# A minibinder meets a ferredoxin's tail

Our starting design is a helical, 88-residue minibinder that sits mainly against the C-terminal tail of its target, a 2Fe-2S ferredoxin-type domain-containing protein.

Target: MTRVRLVWRDADRVATVDVLAGQTVLDAAESADVALPFGCRTGACGTCTARLLDGEVSHRRPPRALKERHLDDGYVLPCIAVPETDARLEVGAAVQADLVPNPWK

Starting design: GLEEYMRRYFRIARRIKRQVKEIDKNGMSKKLEKEFADSLKELYELNGINYLFIDYIKKQSKKVQREFMRVVEKNPELQAFAEVYKSR

Predicted complex (target, then binder):
């Protein structure tokens, strides 16, 4: 079991979720009633994109929505990400906006 | 991939923004209500719970916010929007 700290970039909010062995970050957040953005749940669409600030995660499927440069910059997909250590992730739609402009402004 | 997602997201967002302006200016009609509900269903299908969108709705007039809540509460597929709007 690992502990993942979720930090919302543009809100003064944090949450901590316990992630069971083999469990994805998205599934653990849902089990703790912590809402995170999601879509396909397979790594293809990029809706769930977060940024790894500390620790290590692995993707249990190819992260097709992310290019090599995104992975190098620390972007991860919580819908298929399994923490290898305790970790800190920057989450929310504001992180997705690093890759996609905000259409609501 | 990401490019297709981006195109769909922007198209849906532009449509919703036009619908919101029309609701605010001219009020809701049966036709607009259906179009708005359909647009919200498309958005939910695309990216689930979208907090940036909820924040956008909360910045709109009380009239728009009331019409938004009436539409989402009336549509079972959109109940998640109602729950997040109330809690946020």
């Amino acid at each position: 079991m690992t502990r993942v700290r979720l930090v919302w970039r543009d809100a003064d909010r944090v949450a901590t979720v316990d992630v069971l062995a083999g469990q994805t970050v998205l599934d653990a957040a849902e089990s703790a009633d912590v809402a995170l953005p999601f879509g396909c749940r397979t790594g293809a669409c990029g809706t769930c994109t977060a940024r790894l600030l500390d620790g290590e995660v692995s993707h249990r499927r190819p992260p097709r929505a992310l290019k090599e440069r995104h992975l190098d910059d620390g972007y991860v997909l919580p819908c298929i990400a399994v923490p290898e250590t305790d970790a800190r992730l920057e989450v929310g739609a504001a992180v997705q906006a690093d890759l996609v402009p905000n259409p609501w402004k | 991939g990401l490019e297709e997602y981006m195109r769909r997201y922007f198209r849906i967002a532009r449509r919703i923004k036009r619908q919101v302006k029309e609701i605010d200016k001219n009020g809701m009609s049966k036709k607009l209500e259906k179009e708005f509900a359909d647009s919200l269903k498309e958005l939910y299908e695309l990216n689930g719970i979208n907090y940036l969108f909820i924040d956008y709705i909360k910045k709109q007039s009380k009239k728009v916010q009331r019409e938004f809540m009436r539409v989402v509460e009336k549509n079972p597929e959109l109940q998640a929007f109602a729950e997040v709007y109330k809690s946020r």

The binder's first helix runs along the target from Gln96 to Trp104, and its second and third helices help surround that tryptophan. Every structure and change in binding here comes from computation, not measurement.

Each step edits the binder, starting from the best design so far, and edits carry forward only where we say so.

## Ile16 to Met

Ile16, in the first helix, rests against target Trp104. With methionine there, the design ranks about the same. The contact survives, so either hydrophobic side chain seems adequate.

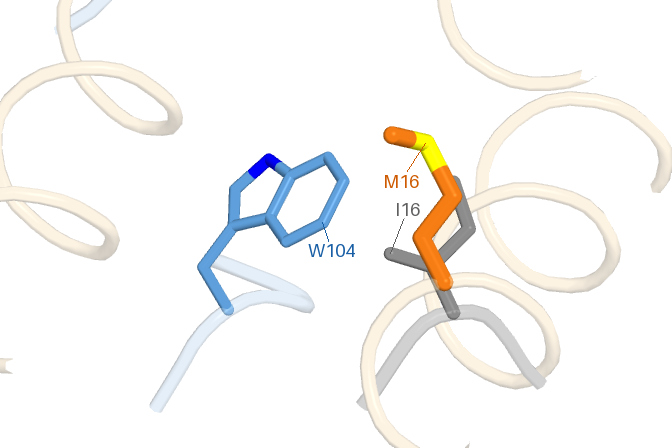
Ile16 to Met beside target Trp104, with the old side chain gray, the new one orange and the target blue. In every panel, a dashed line is a polar contact in that particular model; the discussion ignores those that don't recur across predictions.

## Ala13 to Tyr

One turn earlier, Ala13 touches target Pro103 and Trp104. Tyrosine brings a predicted loss. The binder can no longer be placed reliably, perhaps because the ring lacks room.

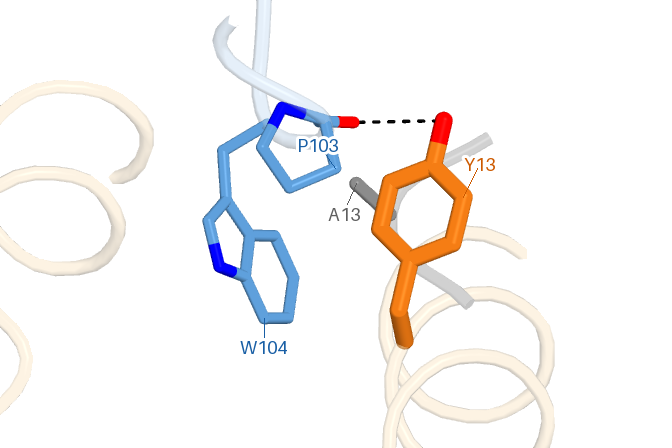
Ala13 to Tyr, with target Pro103 and Trp104.

## Leu52 to Lys

Leu52, in the third helix, lies against target Ala93 and Asn102. With lysine, the modelled interface improves greatly, and we keep the edit.

Lys52 retains only the Asn102 contact, but the binder shifts: its Tyr5, Tyr9 and Ile49 now reach target Ala97, Val100 and Asp10, respectively. A flexible, charged side chain may suit these partly polar surroundings and let the first helix settle closer.

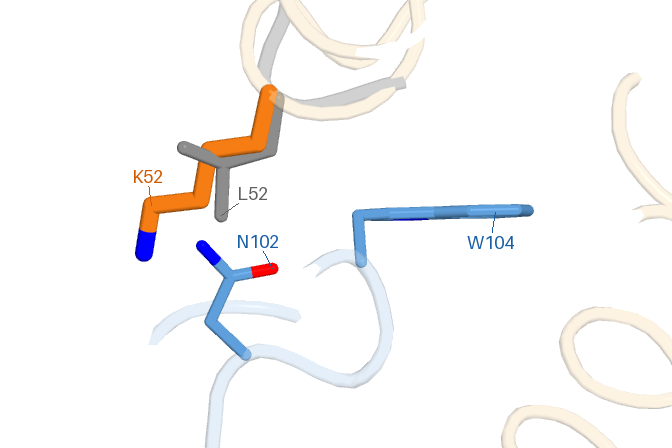
Leu52 to Lys near target Asn102 and Trp104, the old binder overlaid on the new pose.

## Leu2 to Phe

Leu2 begins the first helix, touching target Leu99 and Val100. The phenylalanine version ranks lower. Yet the ring keeps those partners and adds target Lys67 and His70, while binder Glu3 gains a salt bridge to Lys67. The contacts don't explain this loss.

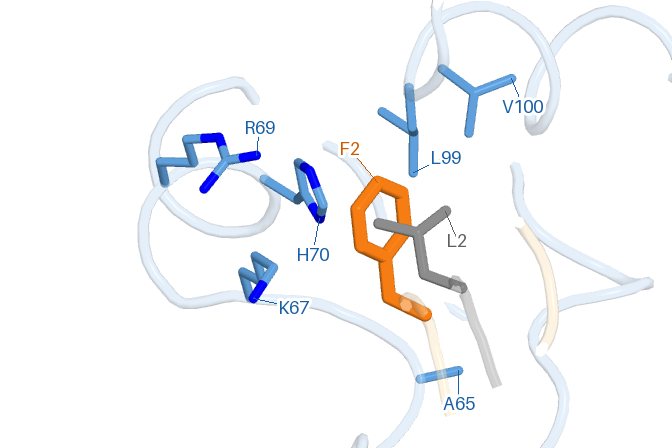
Leu2 to Phe, with target residues including Lys67, His70, Leu99 and Val100.

## Tyr56 to Met

From the third helix, Tyr56 leans on target Trp104. Methionine gives a large predicted loss. It still reaches the tryptophan, and binder Tyr51 picks up target Asp10, but a flexible chain probably supports the indole less well than a broad ring.

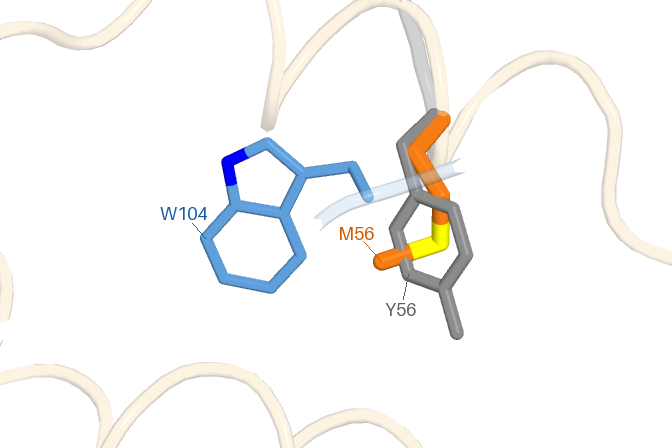
Tyr56 to Met beside target Trp104, the old binder overlaid on the new pose.

## Arg14 to Lys, Arg18 to Lys, Ile49 to Pro, Lys52 to Glu

Neither first-helix arginine has a lasting target contact; loop residue Ile49 touches target Asp10, and Lys52 meets target Asn102. This variant is expected to be a much weaker binder, and its placement is uncertain. Charge reversal at position 52 is a plausible cause, though it isn't isolated.

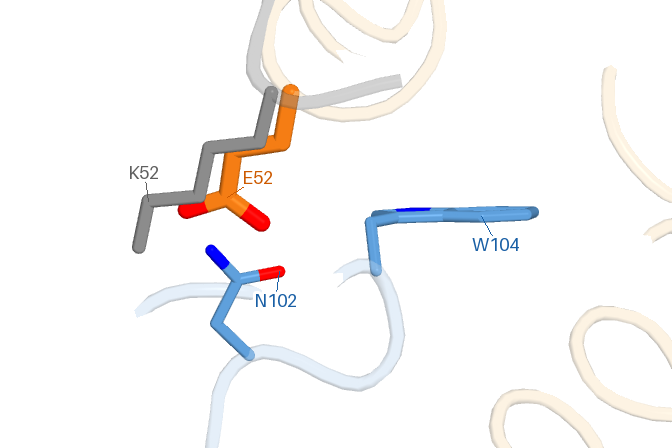
Lys52 to Glu near target Asn102 and Trp104, the variant superimposed on the earlier pose.

## Ala13 to Leu

Here leucine replaces the alanine facing target Pro103 and Trp104. The design ranks far lower, with no dependable pose. Crowding is again likely, although size alone doesn't explain why leucine fares worse than tyrosine.

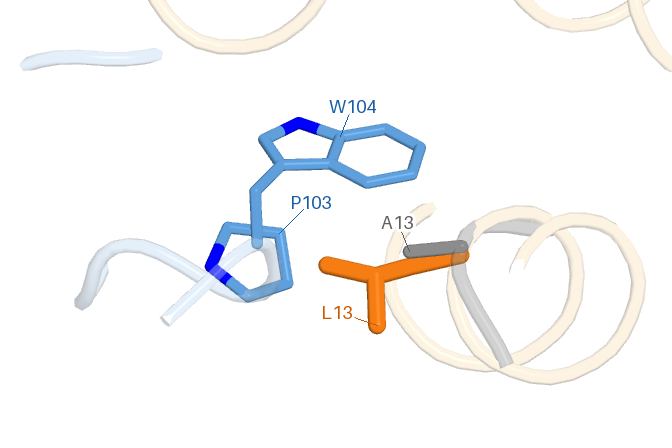
Ala13 to Leu by target Pro103 and Trp104, the variant superimposed on the earlier pose.

## Gly1 to Met, Met6 to Leu, Phe10 to Ile, Asn47 to Tyr

Gly1 grazes target Ala44 and Cys45, and loop residue Asn47 brushes target Ala93, Ala94 and Ala97. In the first helix, Met6 and Phe10 touch target Val100, with Phe10 also covering Pro101 and Pro103.

The predicted loss is large, and no clear arrangement emerges. Losing a ring against the prolines could matter, as could added bulk in the loop.

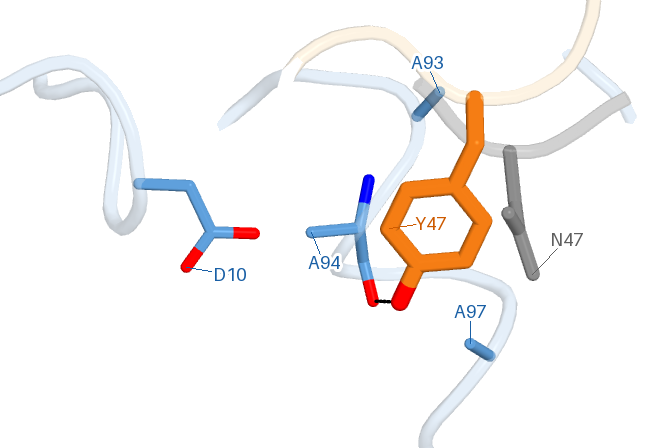
Asn47 to Tyr among target Asp10, Ala93, Ala94 and Ala97.

## Met6 to Glu, Glu35 to Gln, Ile49 to Pro, Val84 to Ala

Met6 touches target Val100 and Ile49 target Asp10; Glu35 and Val84, in the second and fifth helices, make no consistent contact. The combination ranks higher and becomes the best design so far.

Glu6 and Pro49 keep the same partners, so contacts offer no explanation. Proline might steady the loop, but no single edit can take credit.

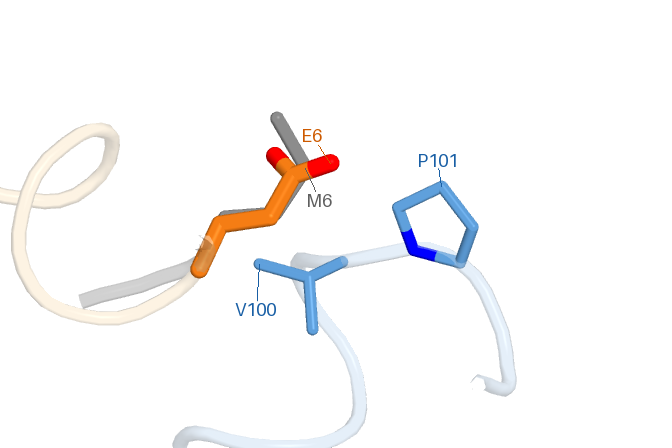
Met6 to Glu, with target Val100 and Pro101.

## Glu6 to Asp, Lys17 to Met, Leu43 to Phe, Tyr51 to Phe

Glu6 meets target Val100, and Tyr51 target Asp10. Lys17 and the second helix's Leu43 flank target Trp104, with Lys17 also hydrogen-bonding to the backbone of target Pro103.

The modelled interface deteriorates sharply, leaving the pose in doubt. Crowding around the tryptophan is one possibility among several.

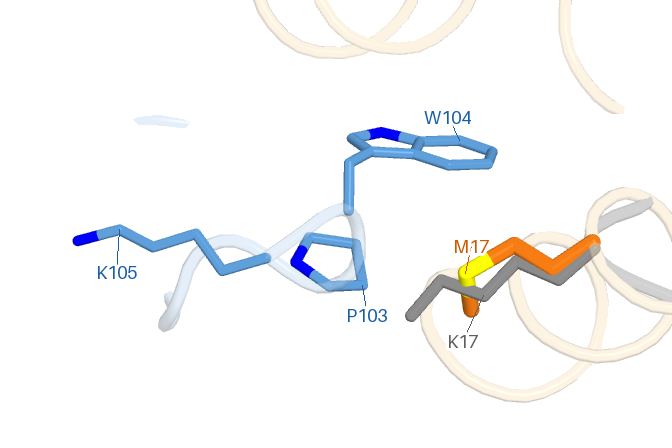
Lys17 to Met by target Pro103, Trp104 and Lys105, the variant superimposed on the earlier pose.

## Glu6 to Trp

This step changes only Glu6, which sits against target Val100. Tryptophan ranks far lower.

The ring reaches target Cys45, Pro101 and Pro103, and the binder shifts. Despite further new contacts, its Leu2 loses target Leu99 and Val100, and its Tyr5 loses target Gln96. The bulk seems to lever the start of the helix out of place.

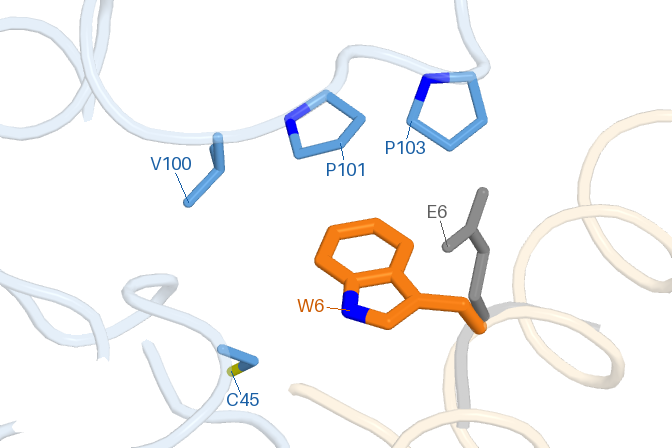
Glu6 to Trp with target Cys45, Val100, Pro101 and Pro103, the old binder overlaid on the new pose.

## Gly1 to Lys, Tyr9 to Met, Phe10 to Leu, Lys52 to Tyr

Gly1 skims target Ala44 and Cys45. Tyr9 lies across target Val100, Pro103 and Trp104, hydrogen-bonding to the tryptophan. Phe10 covers target Pro101 and Pro103, and Lys52 touches target Asn102.

We get a large predicted loss and no trustworthy pose. Removing both first-helix rings may weaken packing along the tail, but the other edits could contribute.

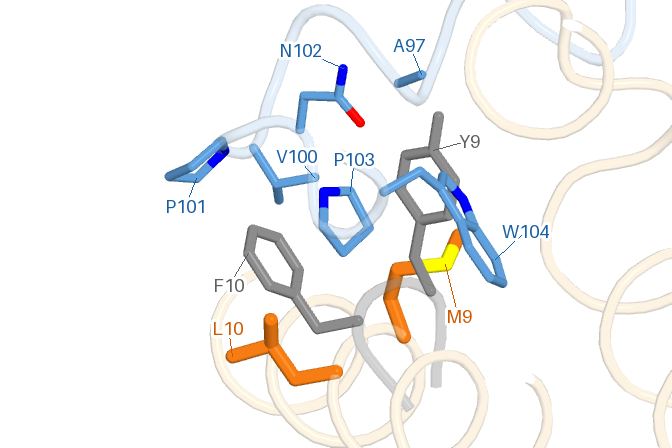
Tyr9 to Met and Phe10 to Leu, with target Ala97 and Val100 through Trp104.

## Tyr5 to Ile, Ala13 to Met, Ile16 to Val, Tyr56 to Phe

Tyr5 contacts target Gln96, Ala97 and Val100, hydrogen-bonding to Ala97's backbone. Ala13, Ile16 and Tyr56 border target Trp104, and Ala13 also meets target Pro103. Together, the edits rank lower.

The binder sits differently: Ile5 touches target Arg69, and the other edited residues lose steady contact. Bulk at position 13 may be involved, though we can't separate the effects.

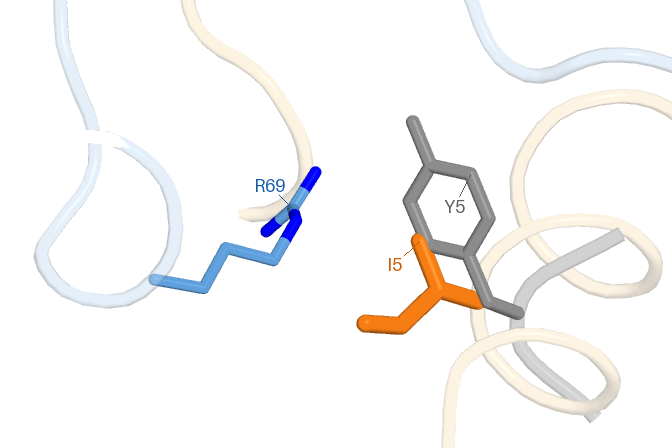
Tyr5 to Ile with target Arg69, the old binder overlaid on the new pose.

## Tyr9 to Leu, Ala13 to Ser, Lys17 to Leu, Phe53 to Leu

All these residues touch target Trp104, Phe53 doing so from the third helix. Tyr9 and Lys17 also supply hydrogen bonds to the tail.

A much weaker binder is expected, and its position is unresolved. Changing so much of the tryptophan's pocket at once may dismantle it.

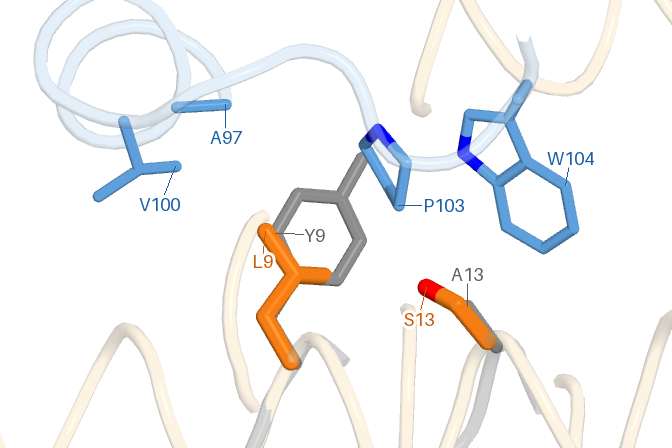
Tyr9 to Leu and Ala13 to Ser near target Ala97, Val100, Pro103 and Trp104.

## Tyr9 to Leu

Now we change only Tyr9, the partner of target Val100, Pro103 and Trp104. The modelled interface deteriorates. Leucine keeps just Pro103, although binder Glu6 gains target Pro101. The ring's reach and the hydrogen bond to Trp104 are probably what is missing.

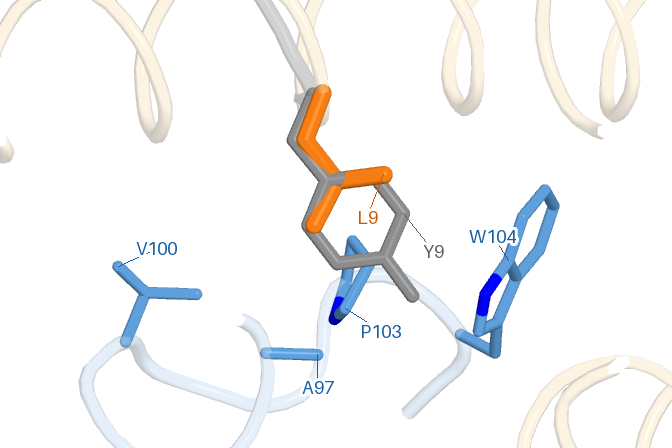
Tyr9 to Leu, with target Ala97, Val100, Pro103 and Trp104.

## Tyr9 to Val

What about valine in place of that same tyrosine against the tail? It too ranks lower. Valine only brushes target Val100 and Pro103, and binder Tyr5 loses its hydrogen bond to target Ala97. This side chain appears too short to span the gap.

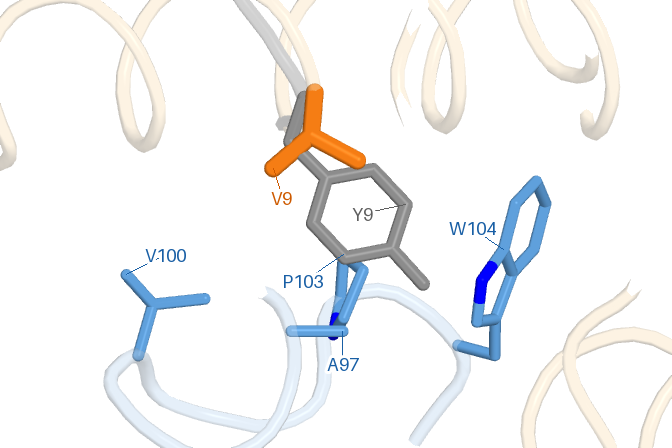
Tyr9 to Val, with target Ala97, Val100, Pro103 and Trp104.

## Lys17 to Glu

Lys17, in the first helix, lies along target Trp104 and hydrogen-bonds to the backbone of target Pro103. Reversing its charge leaves the ranking essentially unchanged, so lysine stays.

Glutamate still touches Trp104 and bonds instead to the backbone of target Lys105, while binder Tyr51's backbone gains a hydrogen bond to target Asp10. The new bonds may offset the lost one.

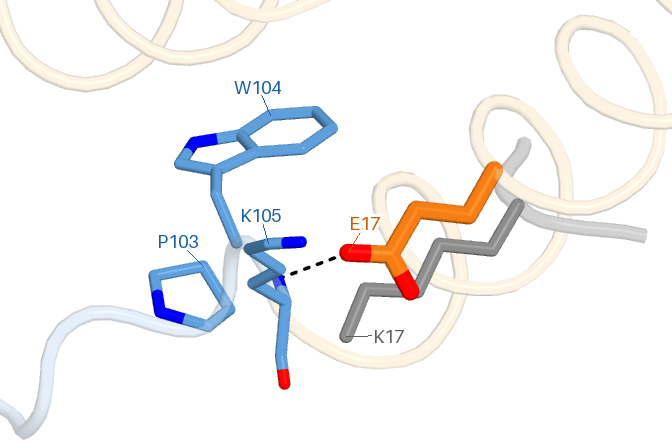
Lys17 to Glu beside target Pro103, Trp104 and Lys105.

## Ala13 to Ser

Serine adds a hydroxyl to the alanine tucked against target Pro103 and Trp104. The result is a predicted gain, and we keep it.

Both contacts remain, and binder Tyr51's backbone hydrogen-bonds to target Asp10. That bond also appears with Glu17 without a gain, so it is an incomplete explanation. Serine presumably fits where larger residues cannot, and its earlier companion edits mask its benefit.

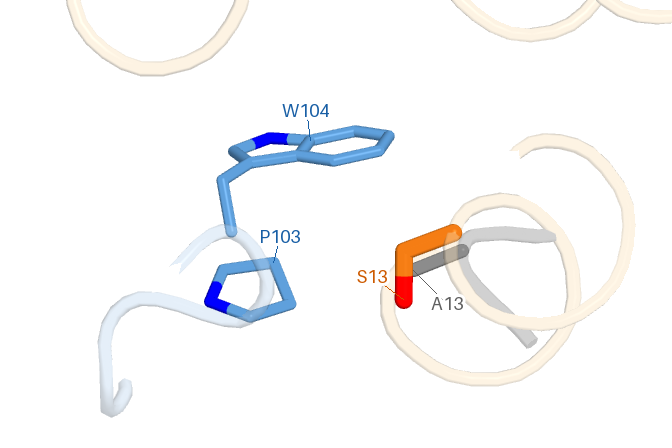
Ala13 to Ser, with target Pro103 and Trp104.

## What this target wants

The best design overall ranks far higher than the start. It carries Met6 to Glu, Ala13 to Ser, Glu35 to Gln, Ile49 to Pro, Leu52 to Lys and Val84 to Ala.

Final design: GLEEYERRYFRISRRIKRQVKEIDKNGMSKKLEKQFADSLKELYELNGPNYKFIDYIKKQSKKVQREFMRVVEKNPELQAFAEAYKSR

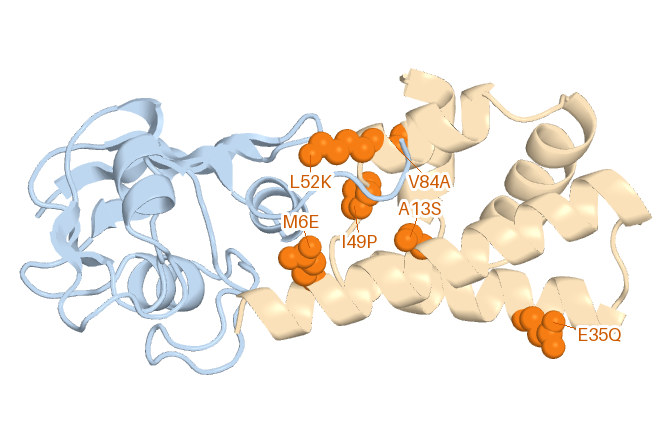
The whole final complex, target pale blue and binder pale orange, with side chains that differ from the start as orange spheres.

The predictions favor enclosing target Trp104 with the binder's aromatic Tyr9, Phe53 and Tyr56 and aliphatic Ile16 and Leu43. Single edits support both tyrosines; Phe53 and Leu43 are never changed alone. Position 13 does best small, preferably as serine, while 16 tolerates methionine and 17 either lysine or glutamate.

Along the rest of the tail, the favored binder keeps Leu2, Tyr5 and Phe10 against a largely hydrophobic surface. It has lysine at 52, which in the final model forms a salt bridge with target Asp98.

The predictions argue against bulk at position 13, tryptophan at 6, phenylalanine at 2, and giving up the rings at 9 or 56. Extra contacts alone are a poor guide: what they favor is a close fit around the tail.